# Fitting a nanobody to a helical patch on a Vibrio recombinase

The chemical problem at this site was how to cover exposed hydrocarbon without stranding the polar groups beside it. The target, a Vibrio recombinase family protein or possibly one domain of it, offered a largely helical surface mixing greasy and charged side chains. The binder was a 121-residue nanobody.

Target sequence: MQYGYLVLDNDDGMQRQALEEYGCDEVIEGDSVALAVQKLEPGDLLIVWRMDKLANDVPGVKQVIDDVIQAGANVLSLNERFNSTTADIELLDKIMDTISFNGSDYS

Starting nanobody: QVQLVESGGGSVQAGGSLRLSCAASGYTDSILAMAWFRQAPGKGDERVAVILISFRLTNYADSVKGRFTISQDNAKNTVYLQMNSLKPEDTALYYCASVSEDEEGELIRNWGQGTQVTVSS

Predicted starting complex, target first:
């Protein structure tokens, strides 16, 4: 199943258009990304227009992606062309580790 | 290599606003993230704000959430820190950092010289 997730805010029309053009099987609107993640089964795909529709900040986005992977599914963000099946997750983790200068355990 | 130059620091009364700029030059296509840090006397460095360039994601220290906003100029390799509702405890040397990728794929940190912000009560 390909699930689109849409957050109700000022750009919900643009989100809907992007998800429709992609051709999601179902679009889940505005309740909570956690409820969308709960529907995911192995092999499913969660699709958003932009990365910032998953959460409000970097730690939040990373937690959502980790939860999706834990469910055996993957994340696609259309605007940034982010895909959790590629090295994009590893790059995100490396960036966050590198900018954590206080007591960074990079050794 | 990437070079970083901060500007916009100065003195302001509590409750005031300042906007800092960090201009990147050199091999800027390799920049993946930019951040603002601050160092106050007698304290360790604090990461104030981060922007992930390609992912359009931000992160803020709890002490500045709702008051500070990091942004970028997509036409130029410049990031800004808009600081509103400034408090005396925001007094610090503010400096920017970048994370870039070298030819071998290793992540490299670069630092600016910093710009002083002083907030009077």
């Amino acid at each position: 199943m390909q699930y689109g997730y849409l957050v109700l805010d000022n750009d919900d029309g643009m989100q809907r258009q992007a998800l429709e053009e992609y051709g999601c099987d179902e679009v889940i609107e505005g309740d909570s990304v956690a409820l969308a993640v709960q529907k995911l089964e192995p092999g499913d795909l969660l699709i958003v227009w932009r990365m910032d529709k998953l959460a409000n900040d970097v730690p939040g986005v990373k937690q959502v992606i980790d939860d999706v992977i834990q469910a055996g599914a993957n994340v696609l963000s259309l605007n940034e062309r982010f895909n959790s099946t590629t090295a994009d997750i590893e790059l995100l983790d490396k960036i966050m580790d590198t900018i954590s200068f206080n007591g960074s355990d990079y050794s | 290599q990437v070079q970083l130059v901060e500007s916009g620091g100065g003195s302001v009364q509590a409750g005031g606003s300042l906007r800092l700029s960090c201009a990147a030059s050199g091999y800027t296509d390799s920049i993946l993230a930019m951040a603002w840090f601050r160092q106050a006397p007698g304290k360790g460095d604090e990461r104030v704000a981060v922007i992930l360039i390609s992912f359009r994601l931000t992160n803020y220290a709890d002490s500045v959430k709702g008051r500070f906003t990091i942004s970028q100029d997509n036409a130029k390799n410049t990031v800004y820190l808009q600081m509103n509702s400034l408090k005396p405890e925001d007094t610090a040397l503010y400096y920017c950092a970048s994370v870039s990728e070298d030819e071998e794929g290793e992540l490299i940190r670069n630092w600016g010289q910093g710009t002083q912000v002083t907030v009077s009560s």

All structures here were computed, and each verdict reflects a prediction about the interface rather than a measured affinity. Numbering runs sequentially along each chain, without an antibody scheme. Every edit was made in the nanobody, and each mutant was built from and compared with the current lead, initially the starting sequence.

## The loops around the target's L92–I99 stretch

L107P, in CDR3, was expected to hurt. The leucine had rested against the target's K94, I95 and T98, whereas the mutant could not be placed reliably. Proline offers less reach and restricts the backbone, and either could have mattered.

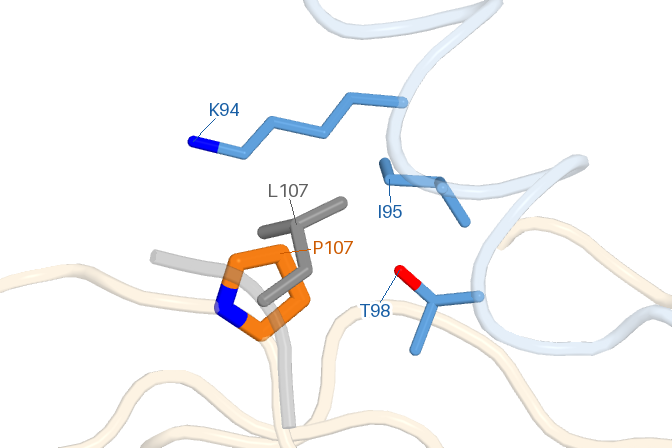
L107P near target K94, I95 and T98, with the old side chain gray, the new one orange and target residues blue. Throughout, dashed lines are the polar contacts of just the one model drawn; the discussion ignores those that don't recur across predictions.

The CDR2 edit F55V was also predicted to hurt. The phenyl ring had lain against the target's F82 and L92, and with valine no dependable binding arrangement emerged. Valine is hydrophobic too, but was probably too short to cover the same surface.

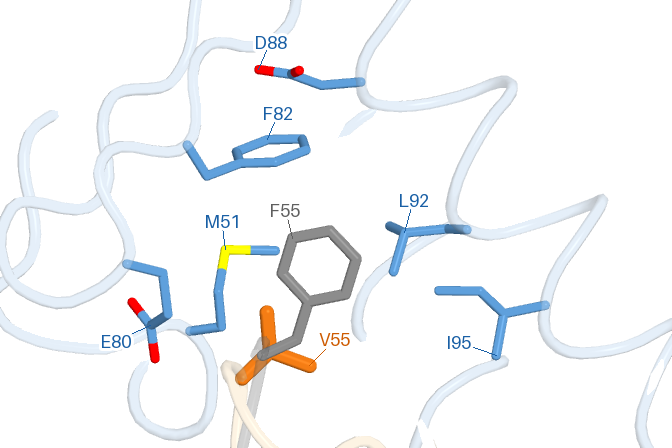
F55V with target M51, E80, F82, D88, L92 and I95.

Together, L32I in CDR1 and R109N in CDR3 were expected to hurt. L32 had touched the target's I95, and R109 its T98. One edit moved a branch closer to the backbone while the other shortened a side chain and removed its charge. The resulting complex was too uncertain to show which mattered.

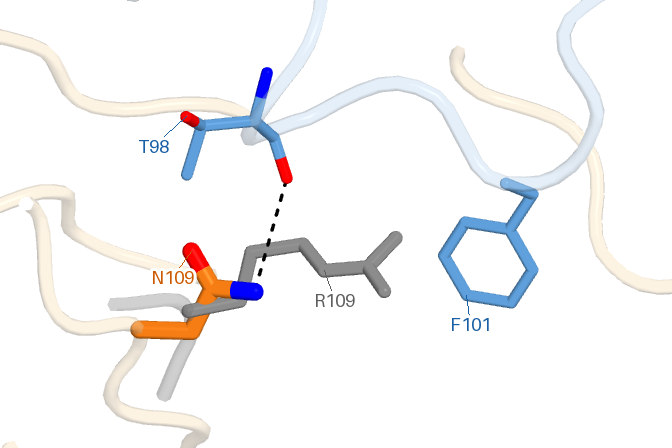
R109N beside target T98 and F101.

L107Q was expected to make no real difference. Glutamine kept leucine's contacts with the target's K94, I95 and T98 and added a hydrogen bond to T98. Its methylenes could apparently stand in for leucine, with the new bond perhaps just repaying the cost of taking an amide out of water. The current lead kept L107.

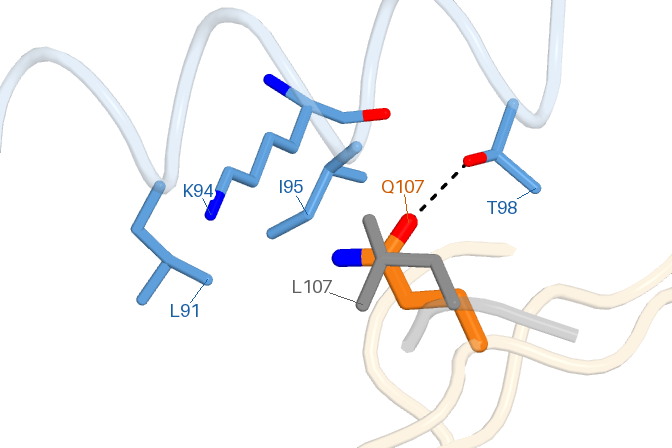
L107Q among target L91, K94, I95 and T98.

For L52W in CDR2, the prediction was that it would hurt. Leucine had nestled against the target's V58 and M96, but the tryptophan mutant had no convincing fit. A rigid indole may have been too bulky for that space.

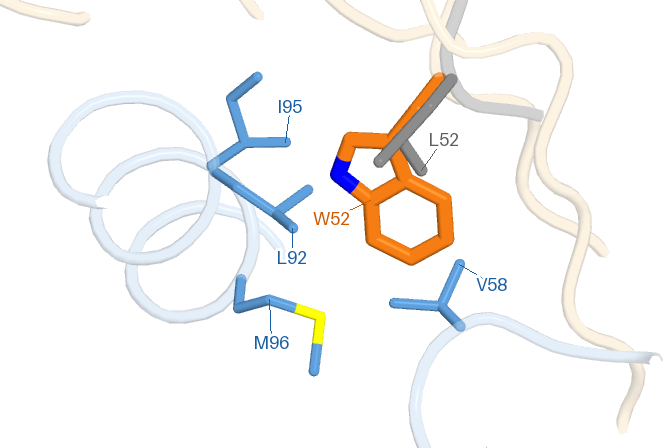
L52W facing target V58, L92, I95 and M96.

A97N, at the base of CDR3, came out roughly neutral in the prediction. Neither residue made a lasting contact with the target. Framework W111 lost its contact with the target's F101, at no evident overall cost, and the edit was not kept.

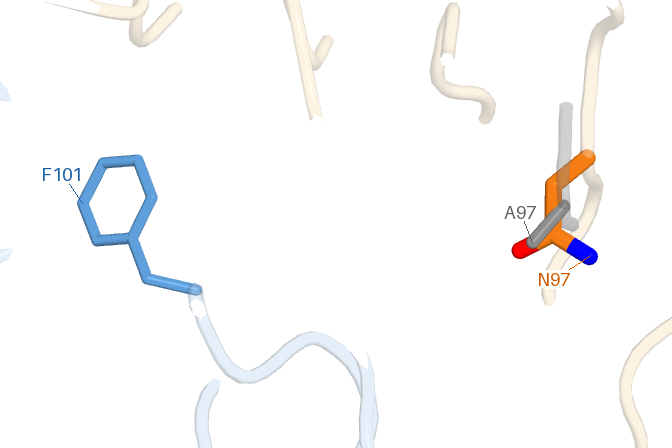
A97N with target F101.

## CDR2 and the neighboring CDR1

Combining L52F with T58S was expected to hurt. L52 had met the target's V58 and M96, while the backbone of T58 had hydrogen-bonded to that of V58. The mutant's position on the target was unresolved. Serine retains the same backbone groups, so crowding by another aromatic at 52 was a plausible cause, though the pair could not be separated.

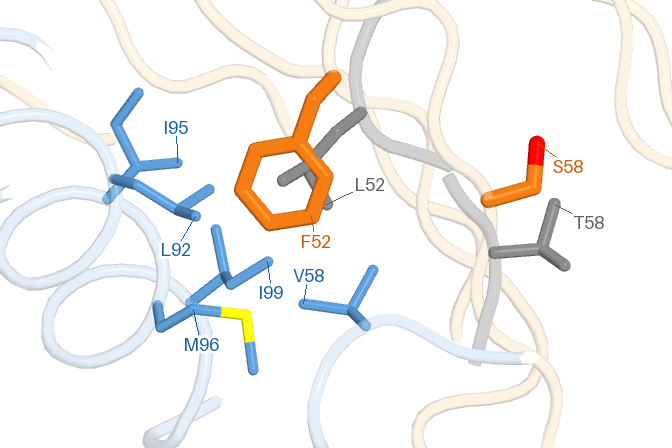
L52F and T58S near target V58, L92, I95, M96 and I99.

R56P with N59R was likewise predicted to hurt. R56 had sat near the target's R50, a like charge, and N59 against the target's P59. Removing that repulsion might have been useful, but proline also constrained the loop and arginine added bulk at 59. With no trustworthy model of the complex, neither edit could be singled out.

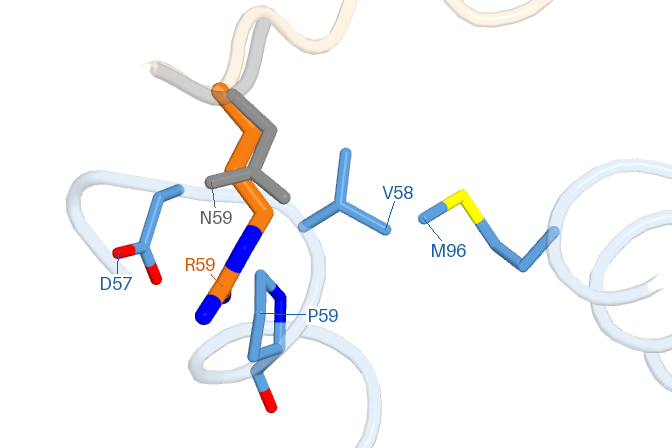
N59R near target D57, V58, P59 and M96, with the mutant laid onto the earlier design's pose.

Little change was expected from L32G. Leucine's contact with the target's I95 dwindled to a graze, while the nanobody's R47 gained contact with target D105 and its R109 with target I99. Those gains may have compensated, or L32 may have contributed little. The starting sequence remained the current lead.

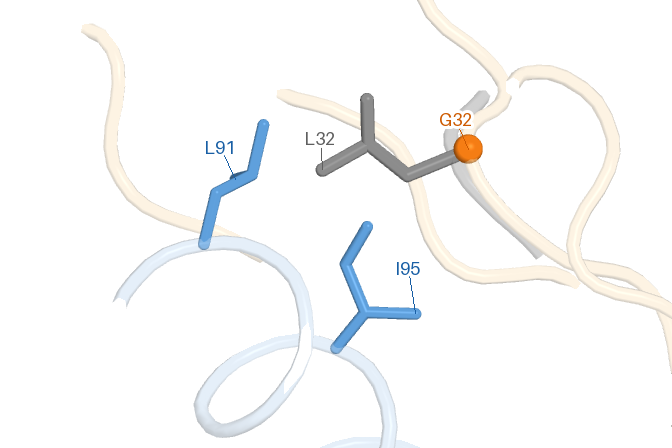
L32G beside target L91 and I95.

S54R in CDR2, paired with V99A in CDR3, was expected to help a great deal. Serine had only brushed the target's E80, whereas arginine hydrogen-bonded to the E80 backbone and formed a salt bridge with target D88. Its long, positive side chain suited that acidic border. At 99, alanine kept valine's contact with target T98 but lost the one with I99.

Nearby, the nanobody's F55 gained contacts with target D88 and L91, and its R56 with E80. The new arginine bonds were an attractive explanation, but the smaller residue at 99 might also have let the nanobody settle differently. Both edits were carried into the current lead.

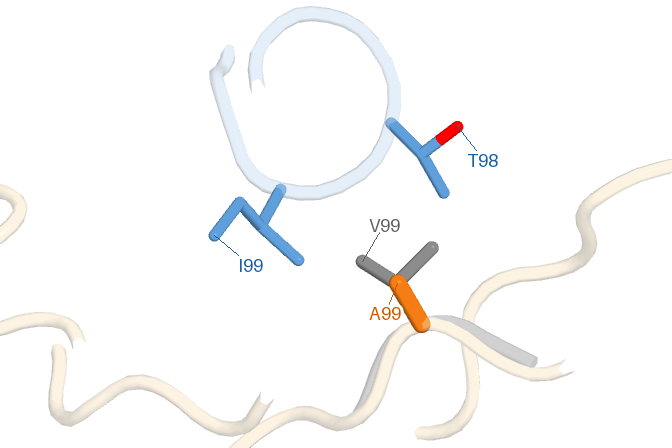
V99A next to target T98 and I99.

## The CDR2 tip and the CDR3 flank

R54G plus R56S was expected to hurt badly. These edits removed the side chain that bonded to the target's E80 and D88, along with R56, which by then hydrogen-bonded to target N79 and leaned on E80. No reliable docking remained. Losing this polar network probably outweighed any relief of the repulsion with target R50, although each arginine's share was unknown.

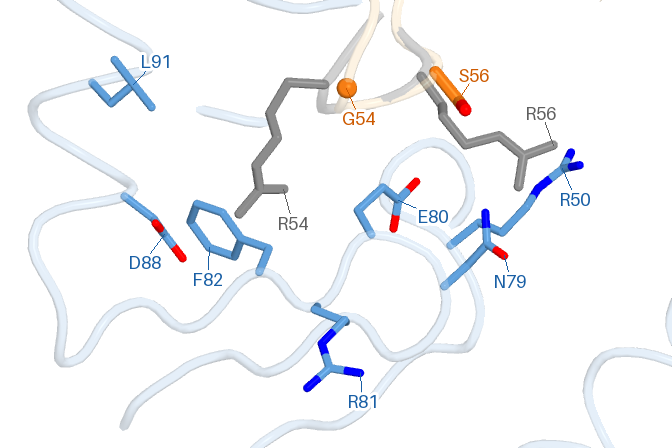
R54G and R56S with target R50, N79, E80, R81, F82, D88 and L91.

F55P and L107K together were predicted to hurt severely. In the current lead, F55 spread across the target's M51, F82, D88, L91, L92 and I95, while L107 met K94, I95 and T98. The mutant could not be positioned with confidence. Proline could hardly replace the ring's surface, and lysine may have been repelled by K94, so either edit could have contributed.

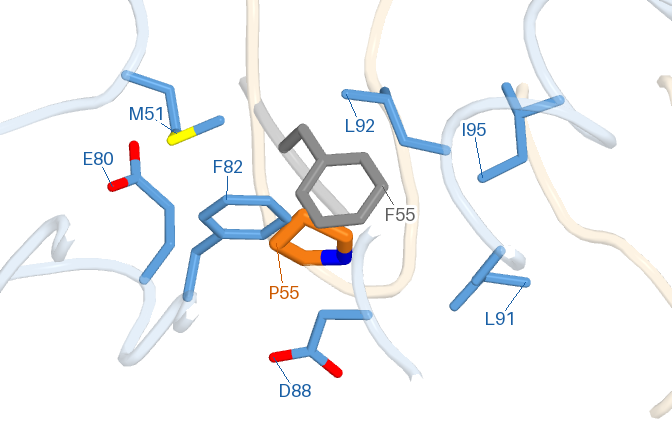
F55P amid target M51, E80, F82, D88, L91, L92 and I95.

On its own, L107Y was expected to hurt. Tyrosine retained the target's K94 and T98 but exchanged I95 for L91. Elsewhere, F55 traded target D88 for E80, R56 lost its packing against E80, and N59 lost contact with V58. T58 regained its backbone bond to target V58, and A99 reached I99. The larger ring seemed to shift the whole fit, with the gains failing to cover the losses.

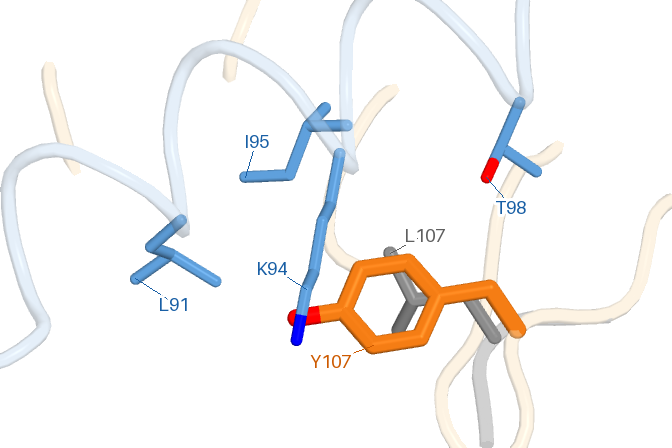
L107Y against target L91, K94, I95 and T98.

A large hurt was predicted for A35V in CDR1 combined with F55I. A35 had touched the target's I99, and F55 had covered the patch around F82 and L92. The mutant yielded no credible arrangement. Valine may have crowded I99, while isoleucine, like the other replacements at 55, lacked the broad aromatic face. Their effects could not be untangled.

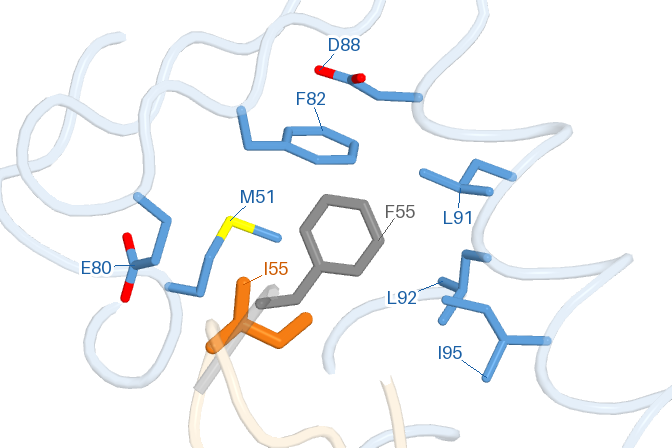
F55I with target M51, E80, F82, D88, L91, L92 and I95.

## The margins of CDR2 and CDR1

T58I was expected to help. Threonine in the current lead only skimmed the target's N56, D57 and V58, and isoleucine did the same, so direct packing did not explain the gain. The neighboring N59 acquired a hydrogen bond to the backbone of target V58, suggesting a small adjustment of the strand. I58 joined the current lead.

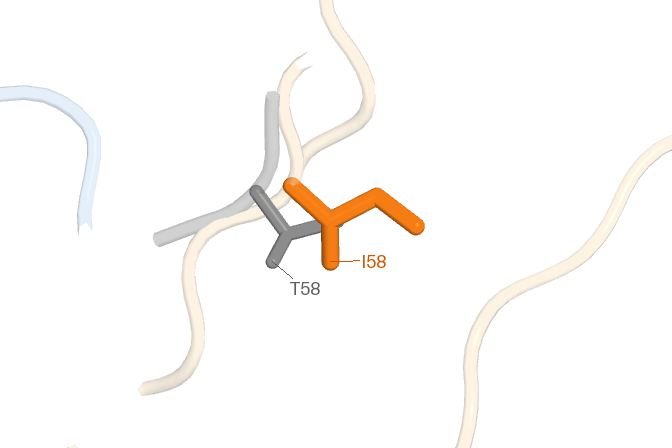
T58I, with no target residue close enough to be drawn.

D29E in CDR1 was expected to leave binding about the same. Neither acid held a steady contact with the target, so the extra methylene apparently had little to act on. D29 stayed.

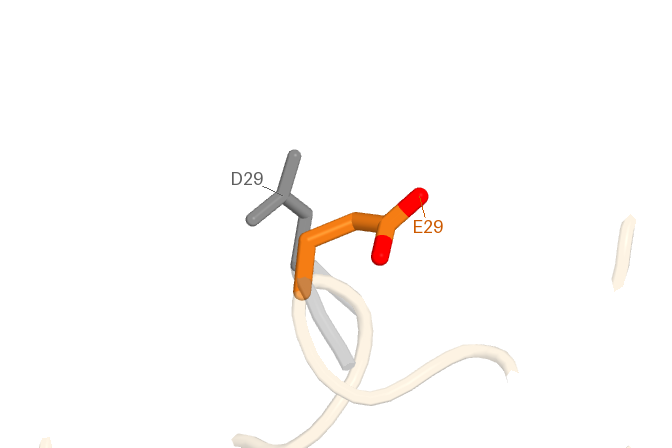
D29E, with no target residue near enough to appear.

## The assembled interface

The best design carried S54R, T58I and V99A. It was predicted to be far better than the start, though its modelled interface was only moderately confident.

Final nanobody: QVQLVESGGGSVQAGGSLRLSCAASGYTDSILAMAWFRQAPGKGDERVAVILIRFRLINYADSVKGRFTISQDNAKNTVYLQMNSLKPEDTALYYCASASEDEEGELIRNWGQGTQVTVSS

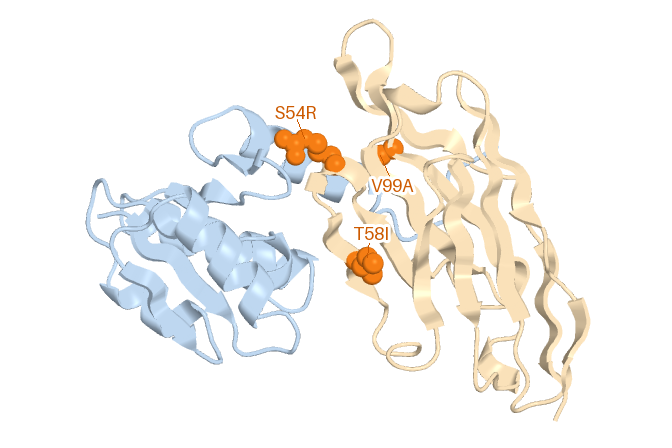
The whole final complex, with the target pale blue, the nanobody pale orange and side chains differing from the start as orange spheres.

## What the target wants from a binder

The predictions favored a hydrophobic center supplied mainly by CDR2. That meant an aromatic F55 over the target's F82, L91 and L92, and a leucine-sized residue at 52 against V58 and I95. L57, never edited, covered target M51, V58 and V61. Along the target's I99 and F101 lay the nanobody's A35, V50, F37 and W111, none tested alone.

At the polar border, the models favored long hydrogen-bond donors: R54 toward the target's D88 and E80 backbone, and R56 toward N79. They also preferred isoleucine at 58, with N59 bonding to the target backbone. Facing target T98, the favored set was a small A99, whose own benefit was never isolated, R109, and leucine or glutamine at 107. Positions 29, 32 and 97 each tolerated a change without gain.

The predictions argued against aromatic bulk at 52 or 107, replacing the ring at 55, and removing both CDR2 arginines. Every mutant that introduced a proline into these contact loops was also expected to hurt.